# Mutating a minibinder against a CDI immunity protein

The target is a protein from Gammaproteobacteria that contains a CDI immunity protein domain; the sequence used may be just one domain of it. The binder is an 83-residue minibinder. All structures and binding changes described here are computed predictions, not observations.

Target sequence: MNERLFEDIDCKNDPLWIAKEFFNSINGPLFIRSITYLVNGIGYGDEYFSCDFPDELDEDEEYFDGVKFRYHDDELVMSKNNFREYIVKACEKFKDLNPDRVREIDKILSDL

Starting binder: RKRRMVYPFSARGPFERALYNGAKIYREAYSLGEEAALAAAREYIEEEGRKAGLSEQERQDAYEAVLQFRQRLLSDSFWEALQ

Structure prediction before any mutation:
Amino acid sequence: MNERLFEDIDCKNDPLWIAKEFFNSINGPLFIRSITYLVNGIGYGDEYFSCDFPDELDEDEEYFDGVKFRYHDDELVMSKNNFREYIVKACEKFKDLNPDRVREIDKILSDL
Amino acid sequence: RKRRMVYPFSARGPFERALYNGAKIYREAYSLGEEAALAAAREYIEEEGRKAGLSEQERQDAYEAVLQFRQRLLSDSFWEALQ
Repeated sequence: MNERLFEDIDCKNDPLWIAKEFFNSINGPLFIRSITYLVNGIGYGDEYFSCDFPDELDEDEEYFDGVKFRYHDDELVMSKNNFREYIVKACEKFKDLNPDRVREIDKILSDL
Repeated sequence: RKRRMVYPFSARGPFERALYNGAKIYREAYSLGEEAALAAAREYIEEEGRKAGLSEQERQDAYEAVLQFRQRLLSDSFWEALQ
């Protein structure tokens, strides 16, 4: 099953495309564990995508206010409110695709 | 300070260690054939995951992650990113 959490992404015109692709990149068997890290403010990523939080910055790193998504050399800083909205959107779609995992997702969402 | 790059293959904790080592077994055993490498990874994850207290779902999630990442696990750049 190759269904995506976010579809029809226009990387030229959608200012949030990096965040949507990040959530697509964590879809699959590691989604629940990945989301658990993110809702606890723990950065998560791989060699292509990452999602980072300001309290994880080293002293010599540039401050940002919000949640920073990266794809290669491209970045997006999203507000915390928008971040929560996209967590919920990703989780709701994941539940649709994985009805046997609904209780696990709902537990995560209850802690938001 | 929290870790900035929490890639489940490199994170601390019993799930992440089972996944990391299972993935490493897959990579190292790949020369014996993919089916054999997957079987070795699955056997490791089941045995060591059970010893570490991972649930059946957690052991399945870890094995399915090895399946999902098969091509990337063969890449040097993947393992270098975990360093």

The site on the target comprises a helical face bearing L30, R33 and Y37, the adjoining N27 and P29, a loop running from I42 to Y48, and strand residues S50 and D52, with R101 also contributing. At the start, binder residues P8, F15, L19, A65 and F69 gather around target L30. Binder E58, D61 and R72 form salt bridges with target R33, R101 and the D46/E47 pair, respectively.

Each mutant is built on, and compared with, the best design so far, called the parent. Mutations always refer to the binder.

1. K2R/D61L is predicted to have much lower affinity than the starting design. Position 2, in the binder's N-terminal loop, only grazes the target with either side chain. In helix 3, leucine at 61 rests against target P29 but cannot keep the aspartate's salt bridge to target R101. Binder Q57 also leaves that arginine, and binder R72 loses its bridge to target E47. The lost charge pairs are the likeliest cause, and the parent stays.

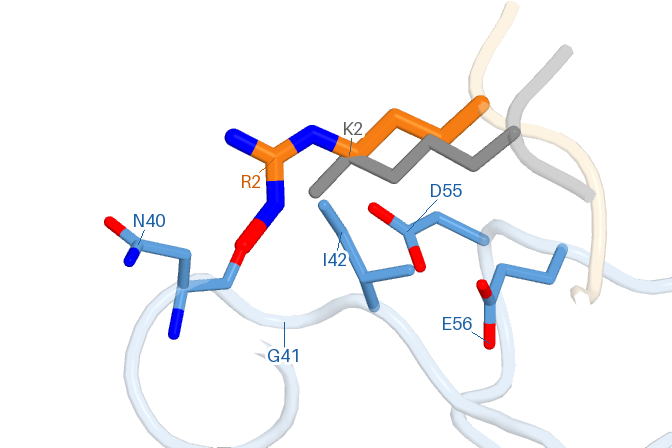
K2R near target D55 and E56, with the old side chain in gray, the new one in orange and target residues in blue. Only one of the repeated predictions is pictured each time, with dashes for its possible hydrogen bonds; the text follows the consensus of the predictions, so the two can differ.

2. P8I/S75N likely forms a better interface than the parent, according to the model. Proline at loop position 8 touches only target L30, whereas isoleucine also reaches target R33 and Y37. A longer, branched hydrocarbon suits this surface of leucine, arginine stem and aromatic ring. Loop position 75 has no lasting contact before or after, so P8I is the more plausible contributor. Both mutations are carried forward.

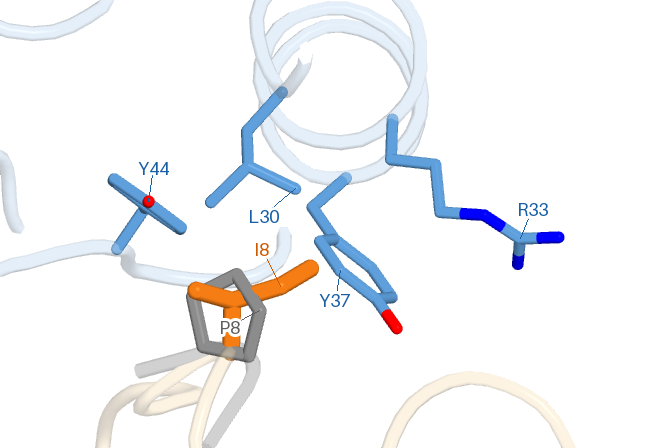
P8I beside target L30, R33, Y37 and Y44.

3. For E58D/R72L, the model gives severely impaired binding. Both positions lie in helix 3. The shorter aspartate still pairs with target R33, although binder E16 loses its own bridge to that residue. R72 bridges target D46 and E47 and lies against target Y48; leucine does none of this. Removing a positive charge from beside two carboxylates probably accounts for much of the loss.

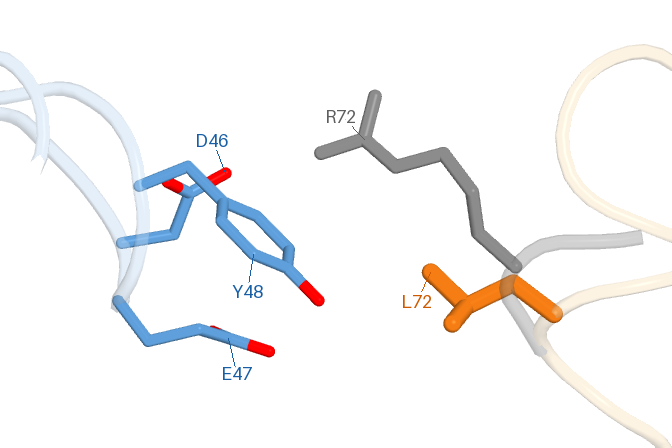
R72L opposite target D46, E47 and Y48.

4. Y7N/E47R is expected to make the binder hold the target better. Tyrosine at loop position 7 lies against target G45 and D46, while asparagine merely brushes target Y44 to D46. The binder's residue 47, in helix 2, has no stable contact in either form. The contacts do not explain the gain, though reversing that charge might suit an acidic target. This mutant becomes the parent.

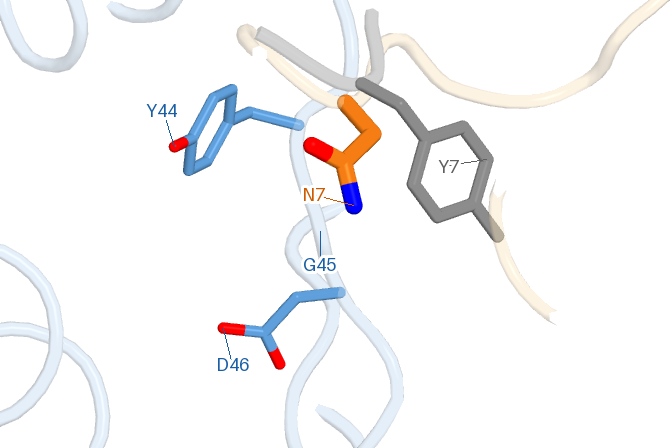
Y7N next to target Y44, G45 and D46.

5. With N7R/S77R, predicted affinity falls. Arginine at 7 gains contact with target I42, a hydrogen bond to the target G43 backbone and a salt bridge to target E56. However, binder M5 loses target Y44, and binder V6 loses target Y37 and I42. In helix 4, position 77 gives up its faint contact with target E47. The new bonds at 7 may come at the expense of neighboring packing.

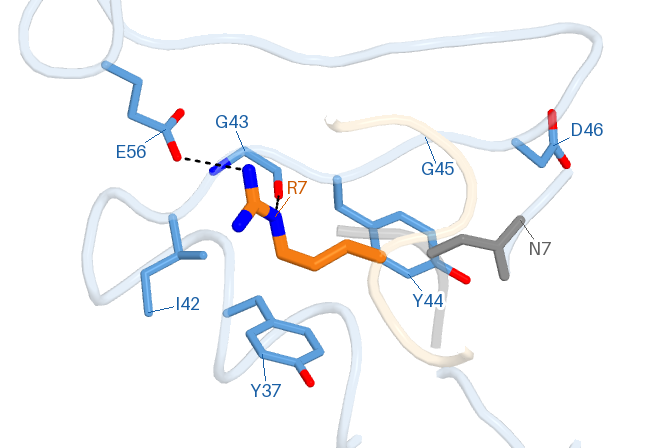
N7R with target I42, G43, Y44 and E56.

6. The modelled interface of M5W/R72Y is likely far poorer than the parent's. Tryptophan at loop position 5 covers methionine's partners, target Y44, G45 and S50, and adds target G43 and D46. Tyrosine at 72 keeps none of arginine's contacts, and binder Q68 loses its hydrogen bond to the target N27 backbone. As in mutant 3, the missing salt bridges are the leading suspect, so tryptophan cannot be judged separately.

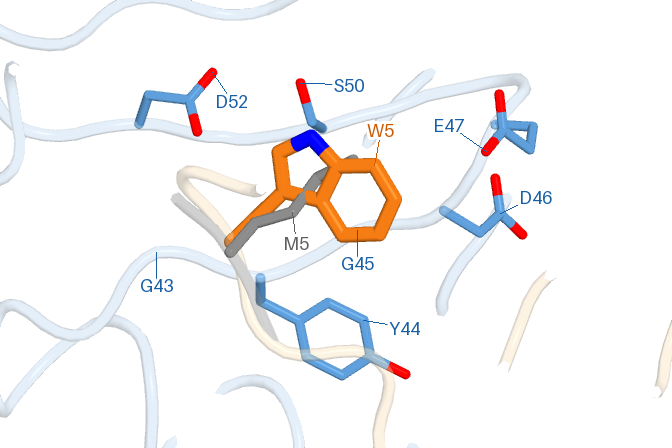
M5W over target G43 to D46 and S50.

7. M5T/F15Y leaves computed binding essentially unaltered. Threonine lets go of target G45 and S50 but keeps Y44, touches G43 and hydrogen-bonds to D52, perhaps an even trade. In helix 1, tyrosine at 15 meets target L30 and R33 just as phenylalanine does. Neither mutation is kept.

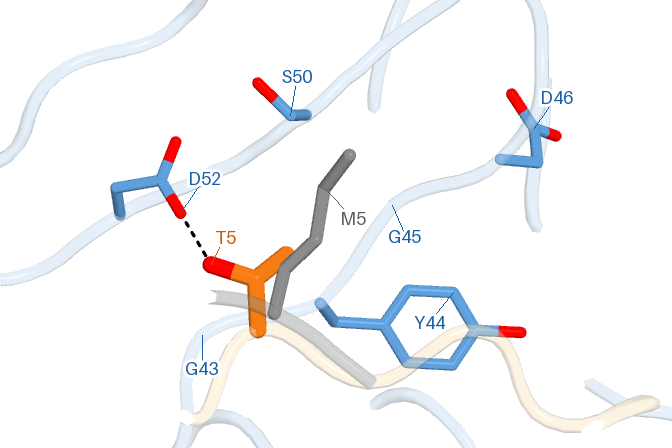
M5T near target G43, Y44 and D52.

8. A65K/F78W is predicted to make the design bind far worse. In the parent, A65 of helix 3 sits against target L30, and F78 of helix 4 skims target E47. The mutant cannot be placed reliably on the target, so its contacts are unknown. A long, charged lysine would plausibly fit badly where a methyl group meets leucine, but the tryptophan may contribute too.

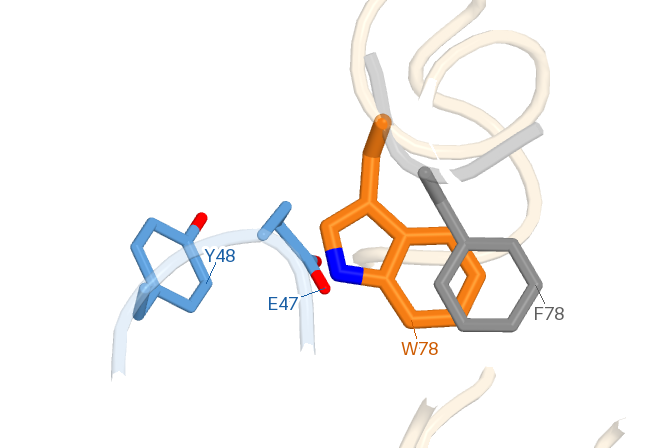
F78W near target E47 and Y48, with the mutant laid onto the parent's pose.

9. For L19A/A65E, expected affinity drops sharply. L19, in helix 1, and A65 both contact target L30 in the parent, and again the mutant has no dependable binding geometry. One mutation removes nonpolar surface and the other introduces a carboxylate, so either could disrupt the hydrophobic cluster around that leucine.

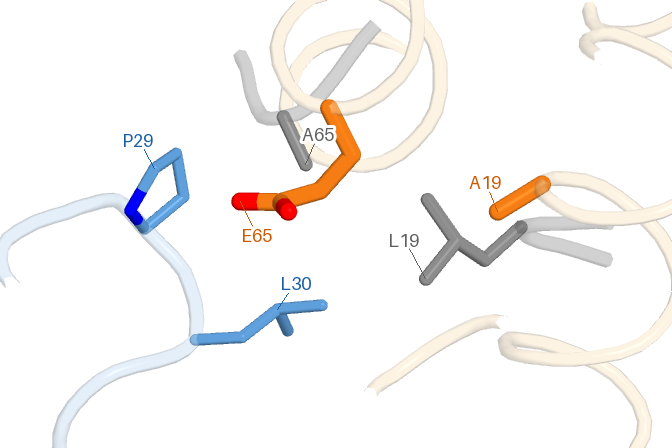
L19A and A65E around target P29 and L30.

10. M5F/S77E likely improves on the parent's interface in the model. Phenylalanine keeps target Y44, G45 and S50 and adds G43. A flat ring is well suited to lying over glycines, which leave the backbone exposed. Glutamate at 77 makes fuller contact with target E47 than serine does, despite the like charges, while binder I8 slips off target Y37. The ring offers the simpler explanation, but neither mutation is tested alone. Both join the parent.

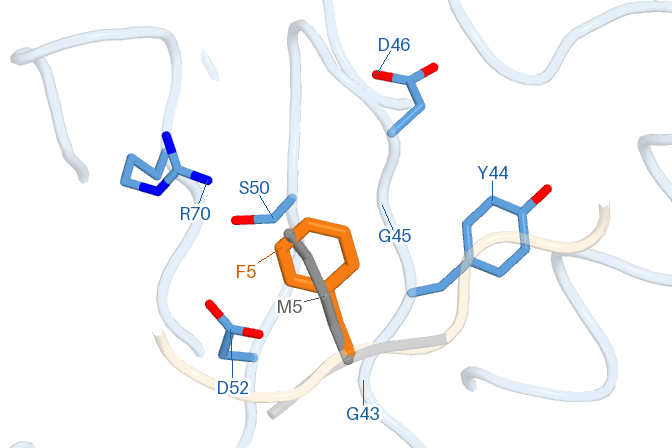
M5F over target G43, Y44, G45 and S50.

11. The model predicts greatly weakened binding for K2I/E58L. Position 2 loses only a glancing contact with target E61. Leucine at 58 forfeits the salt bridge to target R33 and finds no replacement, while binder F5 loses target G43 and S50 and binder Q68 loses target N27. This suggests that position 58 benefits from an acid facing the arginine.

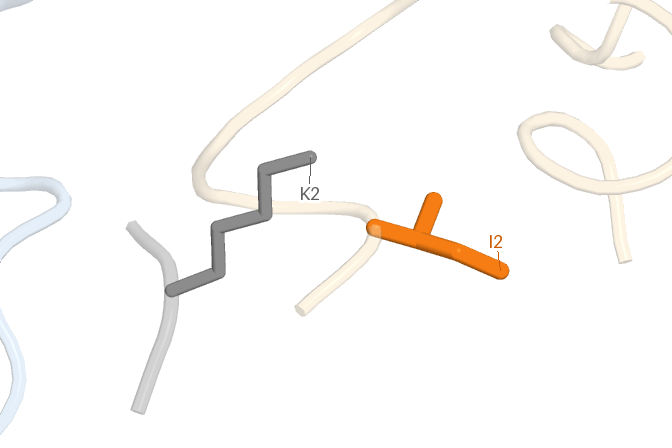
K2I, with the parent laid onto the mutant's pose and no target residue close enough to draw.

12. R3K/F78R is computed to make the binder much weaker. Loop position 3 stays clear of the target. Arginine at 78 keeps phenylalanine's contact with target E47 and adds a hydrogen bond to its backbone, but no salt bridge. Binder E77 and A81 lose that glutamate, and binder D76 comes unfavorably close to it, although it also hydrogen-bonds to target Y48. Phenylalanine may be needed to seat helix 4.

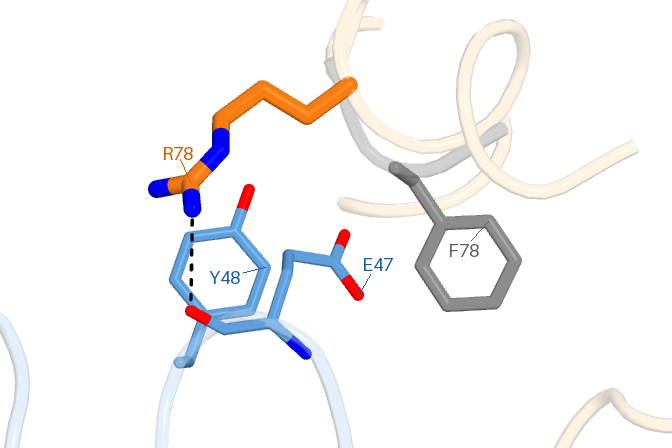
F78R beside target E47 and Y48, with the parent laid onto the mutant's pose.

13. V6L/A65V brings a large fall in predicted affinity. In the parent, loop residue V6 touches target Y37 and forms backbone-to-backbone hydrogen bonds with target G43 and G45, much like a short strand. Leucine keeps the G45 bond but moves to target D46. Valine at 65 touches target P29 as well as L30. The whole binder shifts, and its F5 leaves target G43 to G45. Extra bulk at either position could force this movement.

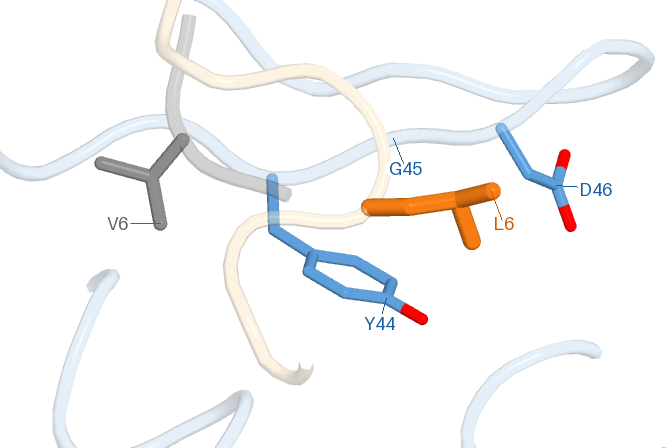
V6L near target Y44, G45 and D46, with the parent laid onto the mutant's pose.

14. The computed interface of K2F/E16Y is likely much worse than the parent's. Phenylalanine at 2 makes no lasting contact. In helix 1, E16 forms a salt bridge with target R33 and a hydrogen bond with target Y37; tyrosine only rests against them. Binder D61 picks up a bridge to target R33, while binder F69 loses target L30. Packing appears to be a poor substitute for the glutamate's polar bonds.

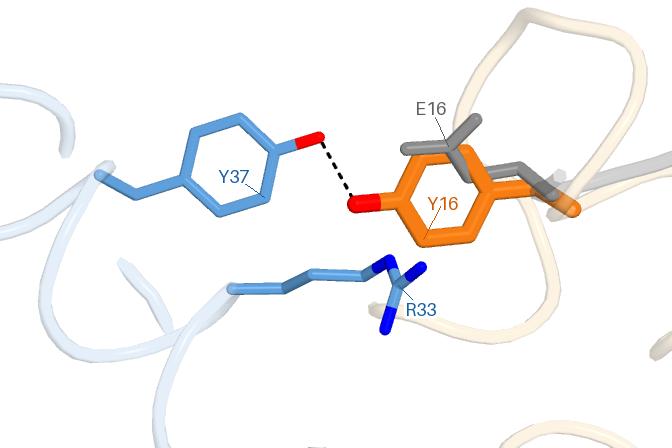
E16Y facing target R33 and Y37.

15. Modelling F15H/A65K yields strongly impaired binding. F15 lies against target L30 and R33 in the parent, and histidine offers a smaller, more polar ring. The mutant has no trustworthy placement on the target. The same is true of both earlier mutants with a charge at 65, which points toward A65K and leaves the effect of histidine uncertain.

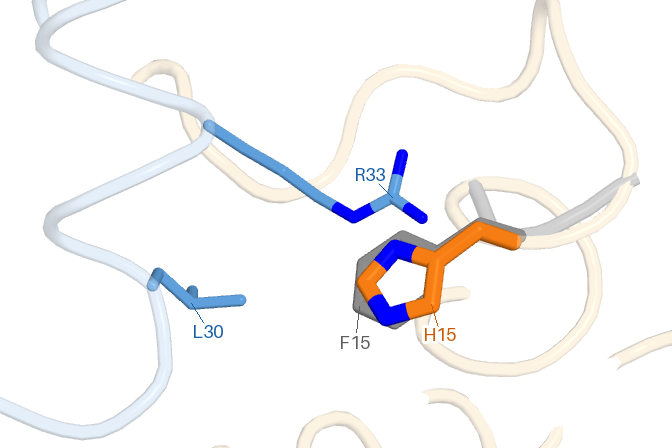
F15H near target L30 and R33, with the mutant laid onto the parent's pose.

16. F5Y/N7Y is expected to make the design bind less well. Tyrosine at 5 hydrogen-bonds to target S50 and D52 but leaves target G43 and Y44. Tyrosine at 7 presses on target G45 and D46, which asparagine only skims, and binder V6 loses its backbone bond to target G45. As in mutant 5, new side-chain bonds may not repay disturbance of the loop.

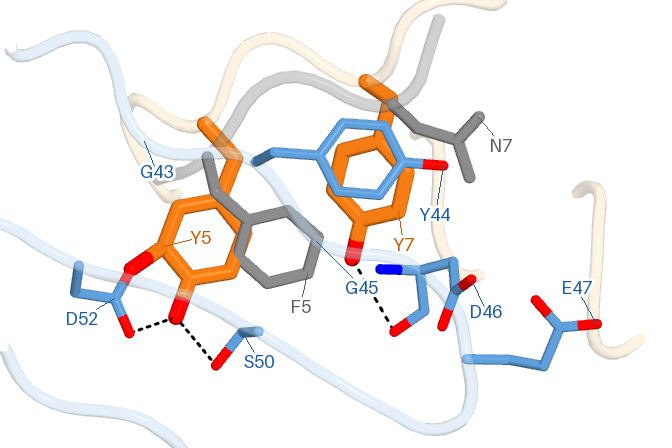
F5Y and N7Y along target G43 to D46, S50 and D52.

17. Predicted affinity declines steeply with E58T/R72I. Neither new residue holds a contact, so the bridges to target R33, D46 and E47 from these positions disappear, along with the packing against target Y48. Binder V6 and Q68 also lose hydrogen bonds to the target backbone. The result fits the earlier evidence that helix 3 relies on complementary charges.

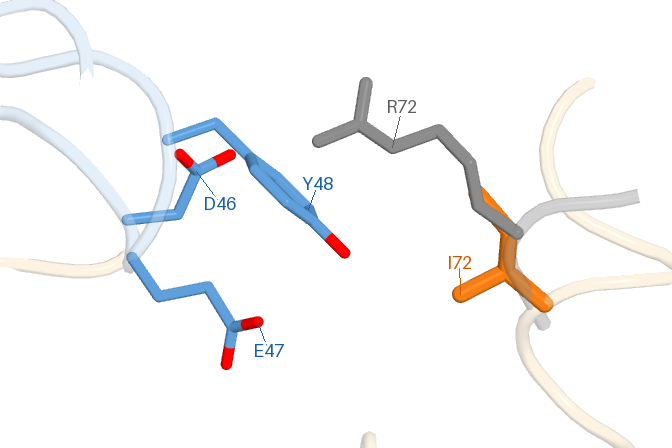
R72I opposite target D46, E47 and Y48.

18. In the model, V6Y/Q57R likely gives a poorer interface than the parent. Like leucine before it, tyrosine at 6 retains the backbone bond to target G45 but loses target G43 and Y37. In helix 3, arginine at 57 keeps glutamine's contact with target R101 but puts two positive charges together. Either poor fit or repulsion could be responsible.

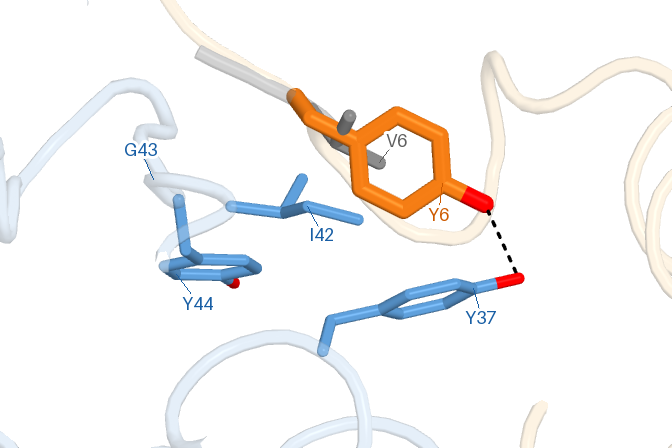
V6Y near target Y37, I42, G43 and Y44.

19. The model gives reduced binding for F5V/R72A. Of phenylalanine's partners, valine reaches only target Y44. Alanine at 72 has no stable contact, and binder Q68 and F69 lose target N27 and L30, respectively. Lost packing and lost salt bridges probably both matter, although the contacts do not show why the decline is milder than in the other R72 mutants. The parent stays.

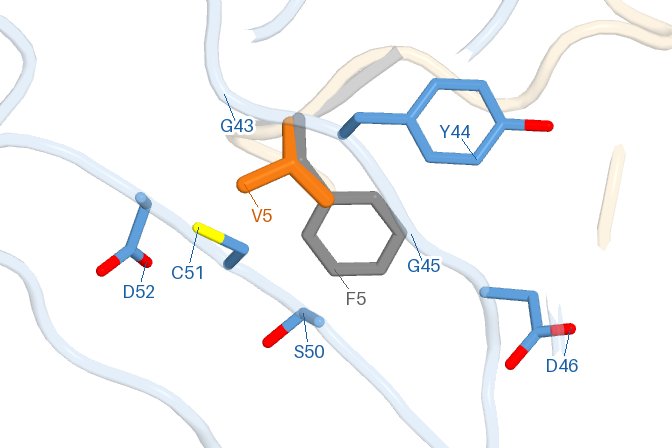
F5V over target G43, Y44, G45 and S50.

The best design overall is mutant 10, which carries M5F/Y7N/P8I/E47R/S75N/S77E. It is predicted to bind far better than the starting design, and its interface is modelled with confidence.

Final binder: RKRRFVNIFSARGPFERALYNGAKIYREAYSLGEEAALAAAREYIEREGRKAGLSEQERQDAYEAVLQFRQRLLNDEFWEALQ

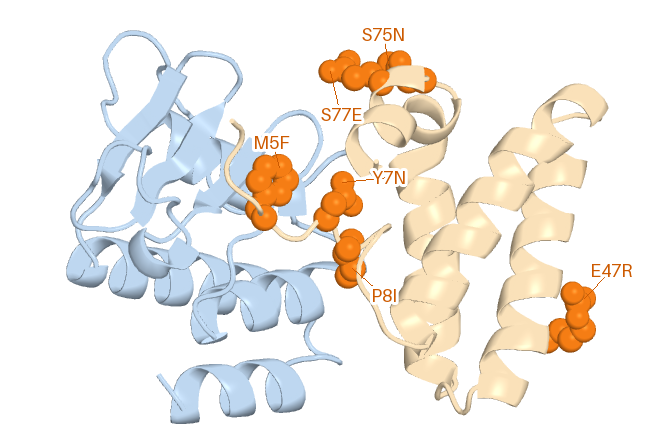
The final complex, with the target in pale blue, the binder in pale orange and side chains that differ from the start as orange spheres.

Because the mutations come in pairs, preferences at single positions remain inferences. The predictions favor a hydrophobic cluster around target L30, built from binder I8, F15, L19, A65 and F69. Tyrosine appears tolerable at 15, but every larger residue tried at 65 accompanies a large predicted loss.

They also favor matched charges around that cluster: glutamates at binder positions 16 and 58 for target R33, aspartate at 61 for target R101, and arginine at 72 for target D46 and E47. Neutral replacements at these positions, and a positive charge at 57, appear only in mutants predicted to bind worse.

Along the target's G43 to G45 loop, the predictions favor phenylalanine at binder position 5, a compact valine at 6 with both backbone hydrogen bonds intact, and asparagine over tyrosine or arginine at 7. In helix 4, they favor keeping F78 against target E47. The changes to avoid are those that crowd the contact with target L30, remove a charge partner, or win new side-chain contacts by displacing existing ones.